Nanobody variants against a bacterial ADP-ribosylation/crystallin J1 protein

Our target is ADP-ribosylation/crystallin J1, from bacteria: MNTTNTKTLYRPVGQAELDLIAASTWRRFPPRLDWQPIFYPVLTEEYAIFIAKQWNTKDPNSGFVGYVLQFDIDADYVQQFPVQNVGGPESLELWVPAEELETFNDQIVGTIQVIYEFRS

Our starting binder is this nanobody: QVQLVESGGGLVQAGGSLRLSCAASGRTFSIIRMGWFRRAPGKEREFVATIHLSAGSTFYTDSVKGRFTISRDHAKNTVSLQMNSLRPEDTAVYYCAAQTRLVDSLSDAMFDYWGQGTRVTVSA

The predicted pose of the binder on its target:
């Protein structure tokens, strides 16, 4: 029997990215801009909260708001991306090349959920 | 614990060139992106150029595109800004900045380490 083995990932976003995700009916992350060579989902809820709360809320380009998103993705597919530790055991993220994002989106299972909102 | 030190500023005639350098020290392995900002007299600090250290991708504000080139010297943890065809409106204090957090924004609030700045004056 086919059973989807999934991995739960998180992403802190600002208002503009949230609006684009909503426009995709909560199914896809938007294409990266030229200066964004890597898409950064994170492995822990705590790290996503830290970024959304301490960084996105201070960023005018985020609209001074941070949202934490949660989504599931095919676990076998996502293993190919390197895990980076950027400051401690909870600071784990995947580095997904921008050119792989459309394939990454195709592997998302279900919808992308907003689980926290922080304002400055 | 990252320190950034700029050098290379000075006085130059319009149409001339300068090369700025930014040397990073300390926990340099944590740096994701480096960039240059500038503050002209009486104005807010503005973004100039950035380079993603892992991917090598560069990006420039429109007013310097085609005239300025950001590059890295991987042997020295140094990022450079080659400024050609300089104009009087390029006169500013230029700041090197670094991001060590994975944020998708180039606002100056999203750079967590800054140099002291180096002055560039372009005379007419």
């Amino acid at each position: 029997m086919n059973t989807t083995n999934t991995k739960t990932l998180y992403r802190p976003v600002g208002q503009a990215e949230l609006d684009l995700i909503a426009a995709s009916t909560w199914r896809r992350f938007p294409p990266r801009l030229d200066w964004q060579p890597i898409f950064y989902p994170v492995l822990t809820e705590e790290y996503a909260i830290f970024i959304a709360k301490q960084w996105n809320t201070k960023d005018p380009n985020s609209g001074f708001v941070g949202y934490v998103l949660q989504f599931d993705i095919d676990a076998d597919y996502v293993q190919q991306f390197p895990v980076q530790n950027v400051g401690g055991p909870e600071s784990l993220e995947l580095w997904v090349p921008a050119e792989e994002l459309e394939t990454f989106n195709d592997q998302i299972v279900g919808t992308i959920q907003v689980i926290y909102e922080f304002r400055s | 614990q990252v320190q950034l030190v700029e050098s290379g500023g000075g006085l130059v005639q319009a149409g001339g060139s300068l090369r700025l350098s930014c040397a990073a020290s300390g926990r340099t392995f944590s740096i994701i992106r480096m960039g240059w900002f500038r503050r002209a007299p009486g104005k807010e600090r503005e973004f100039v150029a950035t380079i993603h250290l892992s991917a090598g991708s560069t990006f420039y504000t429109d007013s310097v595109k085609g005239r300025f080139t950001i590059s890295r010297d991987h042997a020295k943890n140094t990022v450079s800004l080659q400024m050609n065809s300089l104009r009087p409106e390029d006169t500013a204090v230029y700041y090197c900045a670094a991001q060590t957090r994975l944020v998708d924004s180039l606002s100056d609030a999203m750079f967590d380490y800054w140099g002291q700045g180096t002055r560039v004056t372009v005379s007419a």

Numbering runs sequentially along each chain, with no antibody scheme. At the site, the target's loops present Trp35, Pro37, Tyr40 and Trp95, largely to CDR1 and CDR2. CDR3 reaches these loops too, along with the target's Arg11 and Arg32 and a helical surface bearing Phe50 and Trp55, beside polar Asp59 and Asn61. Every structure and every change in binding here is computed; none is measured.

1. As far as binding the target goes, V103L is predicted to be beneficial. Valine at this CDR3 position rests against target Trp55, while leucine keeps that contact and also reaches Ile51. The extra carbon plausibly fills this nonpolar surface better. Nearby, binder Leu102 picks up target Trp95, and binder Asp104 stops packing against target Gln36. This becomes the running best.

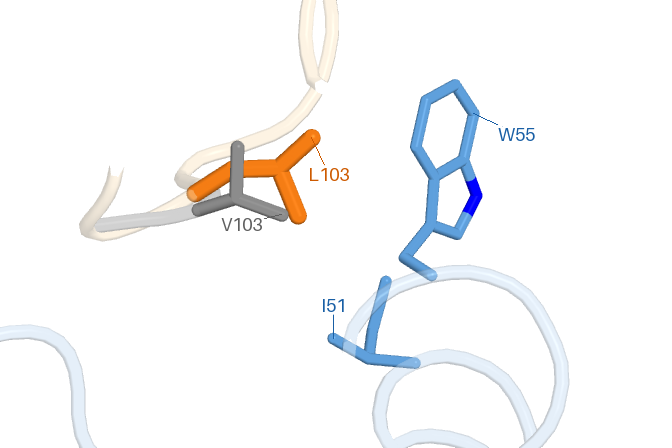
V103L beside target Ile51 and Trp55, with the old side chain gray, the new one orange and target residues blue. The close-ups each come from a single predicted structure, whose polar contacts are dashed; the description keeps to bonds found in a majority of the models.

2. Honestly, the S107L mutant looks like a big step backward in the prediction. Ser107 in CDR3 hydrogen-bonds to target Asp59 and touches Pro60. With leucine, the binder has no reliable placement on the target. The likely trouble is a bulky, greasy group where a hydroxyl used to meet a carboxylate. We keep serine.

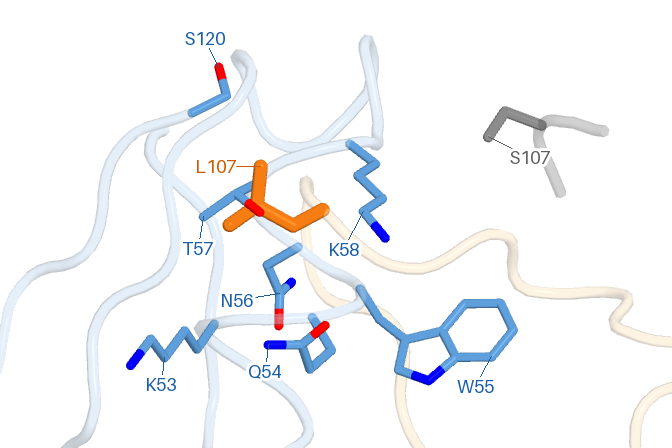
S107L, laid onto the running best's pose, with target residues including Gln54, Trp55 and Lys58.

3. L106F is expected to weaken binding sharply. Both side chains lie against target Trp35 from CDR3, and binder Asp104 even gains a backbone hydrogen bond to target Gln36. So the contacts don't explain the loss. Leucine stays.

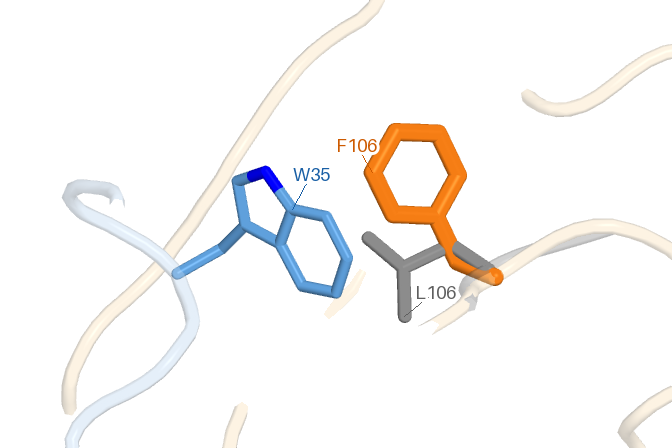
L106F next to target Trp35.

4. The variant with H52F, S57V and L106W is predicted to bind far more weakly than the running best. In CDR2, His52 hydrogen-bonds to target Tyr40 and leans on Pro37, which binder Ser57 grazes. In CDR3, Leu106 meets target Trp35. No convincing complex emerges afterward. Phenylalanine cannot make histidine's bond and tryptophan may be too large, but we can't separate the effects.

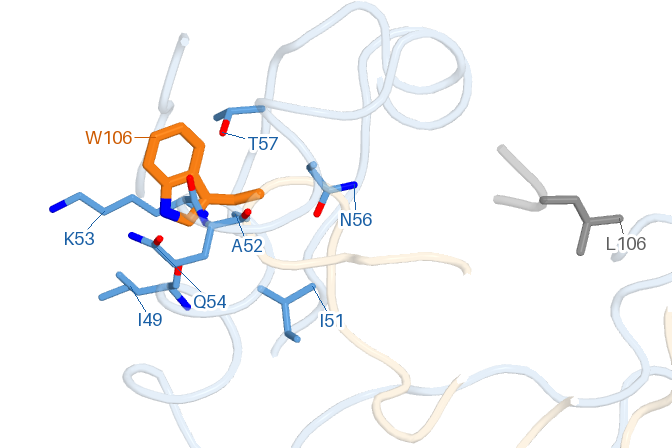
L106W, overlaid on the running best's pose, with target residues including Ile51, Lys53 and Gln54.

5. If you make A55I, S105W and S107H, predicted binding goes down steeply. Ala55 in CDR2 touches target Pro37. Both CDR3 serines hydrogen-bond to target Asp59, and Ser105 also bonds to Asn61. The variant's position is uncertain, perhaps because large rings cannot fit where those small hydroxyls sit.

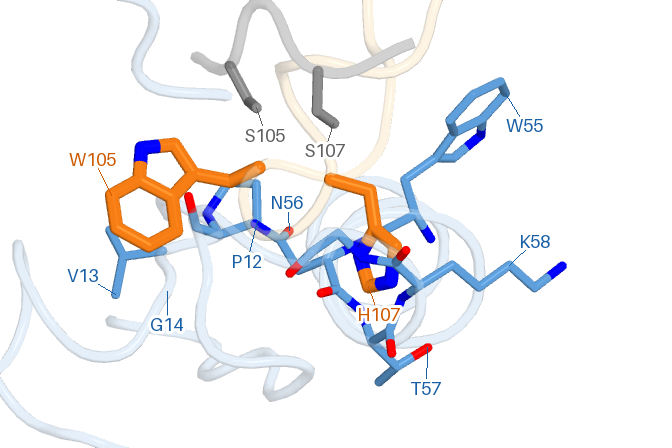
S105W and S107H, superimposed on the running best's pose, with target residues including Trp55, Lys58 and Asp59.

6. For modelled binding, M110D is strongly detrimental. Met110 in CDR3 lies along target Trp55 and Asp59, and with aspartate there is no trustworthy bound arrangement. We can infer two costs: less nonpolar cover for the tryptophan, and a negative charge close to another.

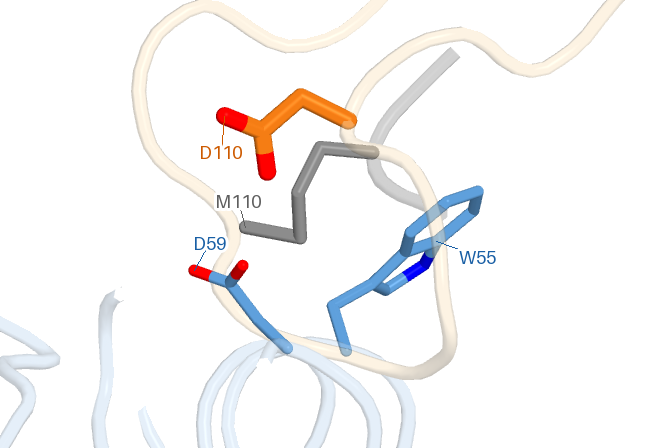
M110D, placed in the running best's pose, with target Trp55 and Asp59.

7. The mutant carrying L102N, L106R and D112G looks like a major setback for predicted binding. These are all CDR3 positions: Leu102 contacts target Tyr40, Glu93 and Trp95, Leu106 meets target Trp35, and Asp112 meets target Trp55. The new contacts can't be assigned. Putting polar groups against aromatic surfaces probably hurts, and glycine may loosen the loop.

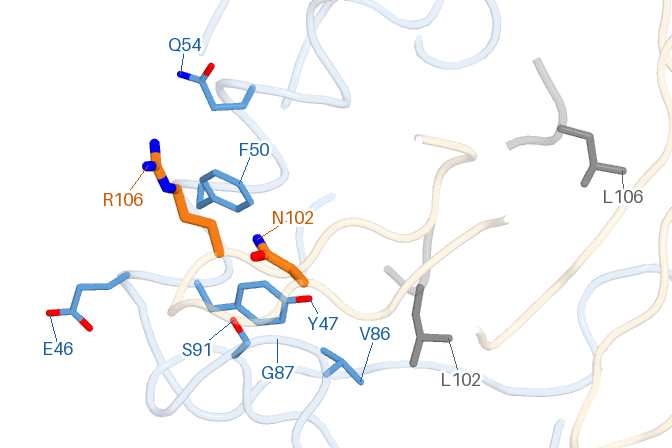
L102N and L106R, laid onto the running best's pose, with target residues including Tyr47, Phe50 and Val86.

8. Together, I32L, S54G and M110V are expected to weaken binding greatly. Ile32 in CDR1 touches target Val86, Ser54 in CDR2 brushes target Trp95, and binder Met110 covers target Trp55 and Asp59. The variant finds no clear seat. Valine may lack methionine's reach, though either accompanying substitution could be responsible.

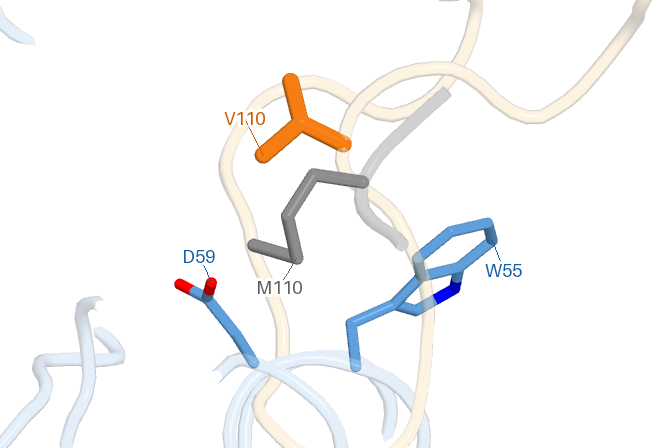
M110V, overlaid on the running best's pose, with target Trp55 and Asp59.

9. The T100D variant shows much weaker computed binding than the running best. Thr100 in CDR3 only skims target Val86, yet aspartate leaves the complex ill defined. Such a slight contact hardly explains that; a partly buried charge is one possibility. We still carry only V103L.

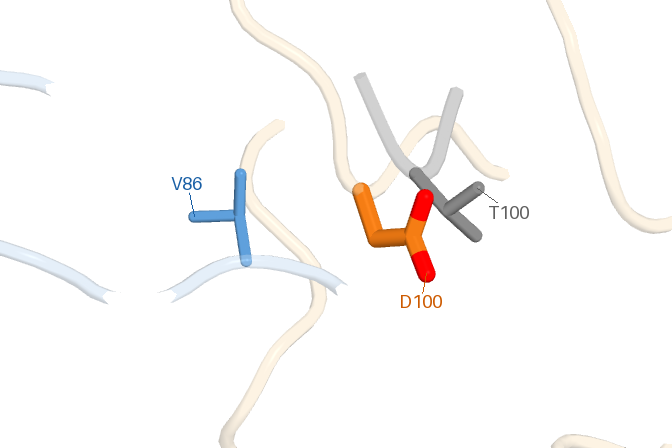
T100D near target Val86.

10. Make S54T, A55V and L102P in this binder, and predicted binding goes up. In CDR2, Thr54 settles against target Trp95, which serine only grazes, and Val55 adds target Ile38 to the Pro37 contact. In CDR3, Pro102 keeps target Tyr40 and Glu93, gives up Trp95, and gains Tyr47 and Ile51. Binder Arg101 also gains a hydrogen bond to the backbone of target Gly87, and binder Asp104 a backbone bond to target Gln36. Closer packing and a stiffer loop may both help. All three substitutions enter the running best, sharing the credit.

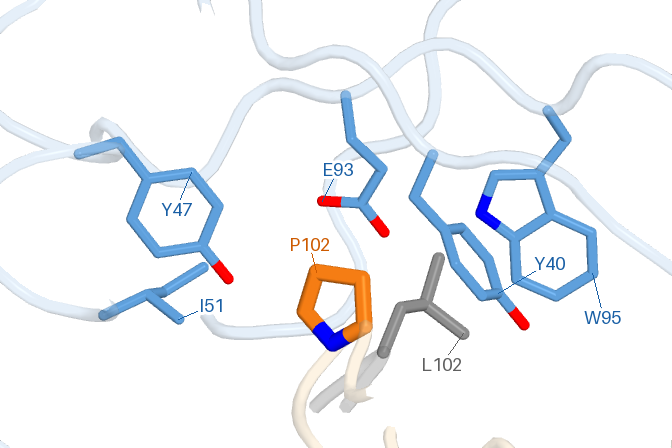
L102P among target Tyr40, Tyr47, Ile51, Glu93 and Trp95.

11. As far as predicted binding goes, combining R27K, I32L and A109V is very detrimental. In CDR1, Arg27 skirts target Val86 and Gly88, while Ile32 presses on Val86 and Trp95. Ala109 in CDR3 just reaches target Trp55 and Lys58. Mild as these substitutions seem, no dependable complex results. I32L recurs from variant 8, which makes it a suspect without isolating it.

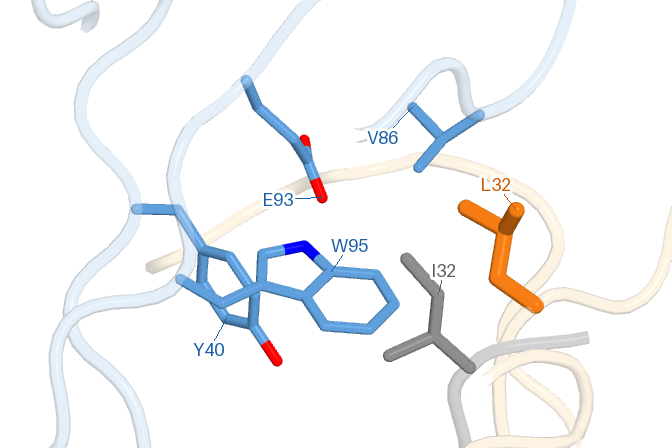
I32L with target Tyr40, Val86, Glu93 and Trp95.

12. Frankly, the F29S, R101P and P102L mutant looks like a long step backward, as modelled. Phe29 in CDR1 brushes target Val86. Binder Arg101 lies against target Phe50 and Trp55 and hydrogen-bonds to Ser91 and the Gly87 backbone, while binder Pro102 nestles among target Tyr40, Tyr47, Ile51 and Glu93. The variant can't be placed reliably. Shifting the proline removes arginine's long side chain and may bend CDR3 differently.

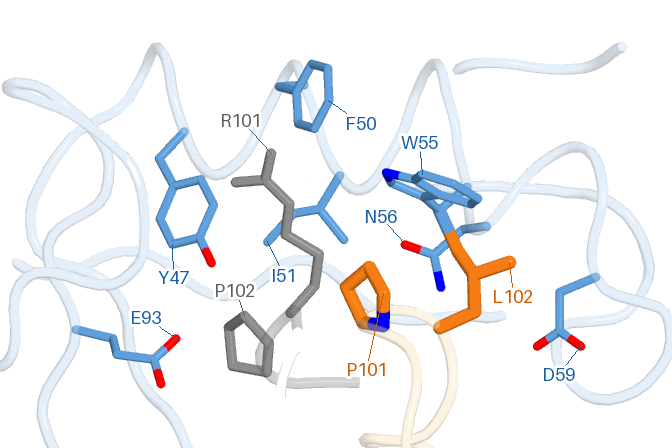
R101P and P102L with target residues including Tyr47, Phe50, Ile51 and Trp55.

13. R33I, H52D and F59L are expected to reduce binding severely. Arg33 in CDR1 and Phe59 in CDR2 both touch target Trp35, with the arginine also bonding to its backbone. Binder His52 engages target Pro37, Tyr40 and Trp95. Afterward the binding geometry is unclear, plausibly because a hydrogen-bond donor and both rings leave this face at once.

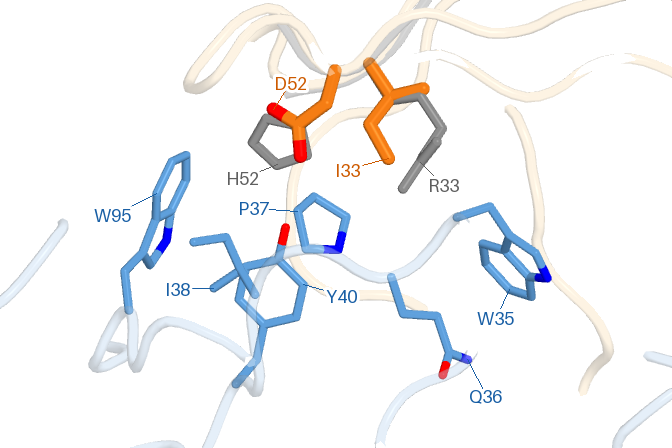
H52D and R33I, superimposed on the running best's pose, with target residues including Trp35, Pro37 and Tyr40.

14. The variant with D104W, S107V and A109W is predicted to fall far below the running best. In CDR3, Asp104 forms salt bridges with target Arg11 and Arg32, despite nearby Glu17. Binder Ser107 bonds to target Asp59, and binder Ala109 grazes target Trp55 and Lys58. No credible fit remains, and lost charge pairing, a missing hydroxyl and added bulk could each contribute.

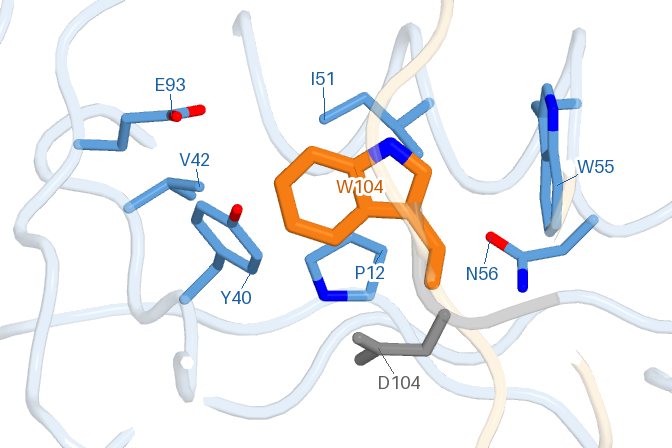
D104W with target residues including Pro12, Tyr40, Ile51 and Trp55.

15. If you introduce I32L, R101K and L106A, computed binding drops a long way. Beforehand, binder Ile32 meets target Val86 and Trp95, binder Arg101 combines packing against target Phe50 and Trp55 with hydrogen bonds, and binder Leu106 covers target Trp35. The new interface is unresolved. Lysine keeps the charge but may miss arginine's bonding geometry, and alanine offers little packing surface.

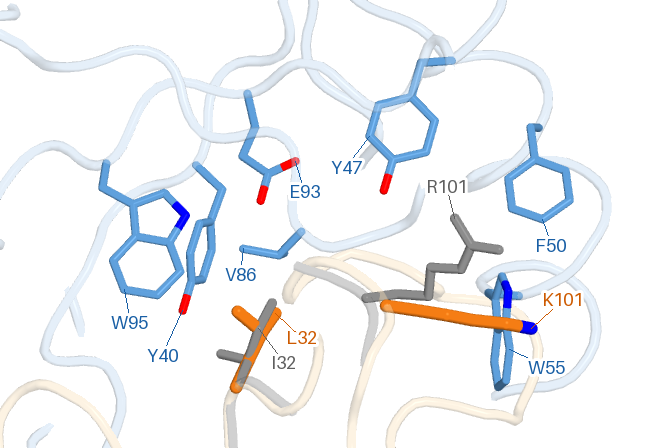
R101K and I32L, placed in the running best's pose, with target residues including Phe50, Trp55, Val86 and Trp95.

16. For predicted binding, the combination of M34V, T54S and L106I is beneficial. Position 34 in CDR1 has no consistent target contact before or after. Ser54 still meets target Trp95, and Ile106 still meets target Trp35. The differences lie elsewhere: binder Phe59 adds target Asp34, and binder Asp104 gains a backbone hydrogen bond to target Trp35 and packing against Gln36, while binder Arg101 loses its bond to target Gly87. The loops may be settling differently, though we can't say which substitution does it. This becomes the running best.

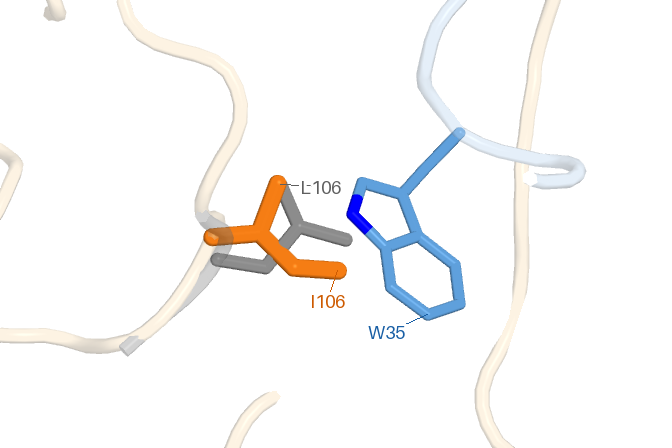
L106I next to target Trp35.

17. The H52F, S105F and A109K mutant looks like a substantial step backward in the prediction. Binder His52 bonds to target Tyr40 amid Pro37, Ile38 and Trp95, and binder Ser105 bonds to target Asp59 and Asn61. Phenylalanine's side chain can do neither, and lysine at 109 might be repelled by target Lys58. These are inferences, since the variant has no well-defined placement.

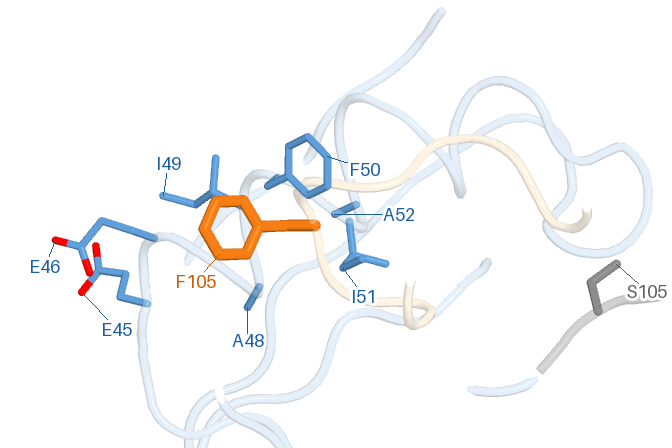
S105F, laid onto the running best's pose, with target residues including Glu46, Ile49 and Phe50.

18. S54M, L103R and D112F are expected to weaken binding markedly. Ser54 in CDR2 touches target Trp95. In CDR3, Leu103 covers target Ile51 and Trp55, and Asp112 also meets that tryptophan. All three side chains grow, and the bound arrangement becomes doubtful. Arginine's charge on a nonpolar patch is a plausible cause, as is crowding. The running best stands.

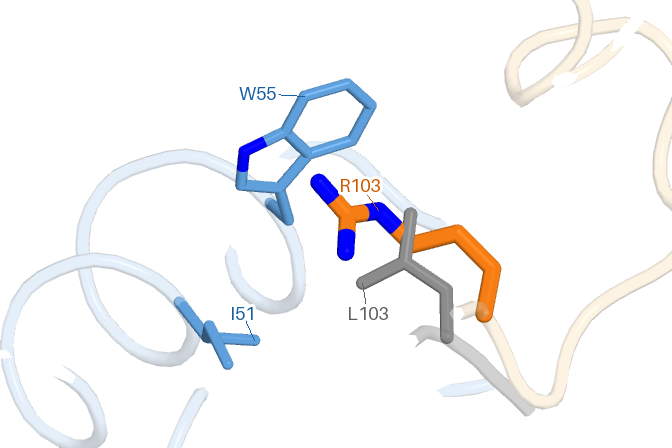
L103R beside target Ile51 and Trp55.

The best design overall is variant 16, which carries M34V, A55V, L102P, V103L and L106I and is predicted to bind far better than the start, with a confidently modelled interface: QVQLVESGGGLVQAGGSLRLSCAASGRTFSIIRVGWFRRAPGKEREFVATIHLSVGSTFYTDSVKGRFTISRDHAKNTVSLQMNSLRPEDTAVYYCAAQTRPLDSISDAMFDYWGQGTRVTVSA

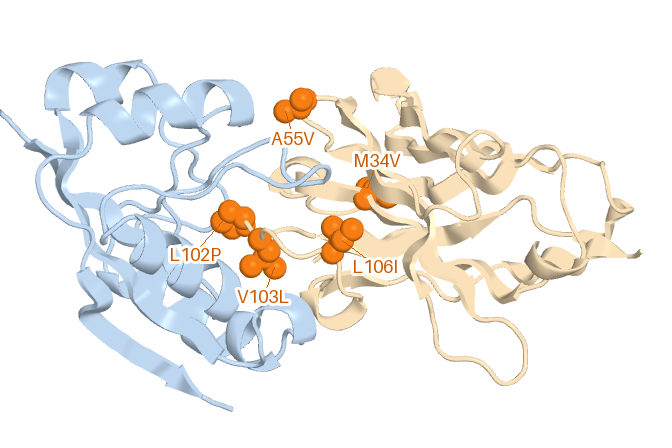
The whole final complex, with the target pale blue, the binder pale orange and side chains that differ from the start as orange spheres.

So what does this target want? In CDR3, the predictions favor aliphatic side chains against its aromatic surfaces: Pro102 at target Tyr40 and Tyr47, Leu103 and Met110 at target Trp55, and Ile106 at target Trp35. Alongside them, they favor a long Arg101 across the target's helical surface, an acidic Asp104 facing its arginines, and small hydroxyls at 105 and 107 for its Asp59. In the other binder loops, they favor keeping Arg33 and Phe59 around target Trp35, His52 bonded to target Tyr40, Val55 against target Pro37 and Ile38, and Ile32 with a serine or threonine at 54 beside target Trp95.

The firmest evidence comes from single substitutions, where the predictions prefer leucine to valine at 103 and argue against aspartate at 100 or 110, phenylalanine at 106 and leucine at 107. The rest relies on combined changes, which suggest avoiding new charges on the nonpolar patches and bulky rings in place of hydrogen-bonding side chains.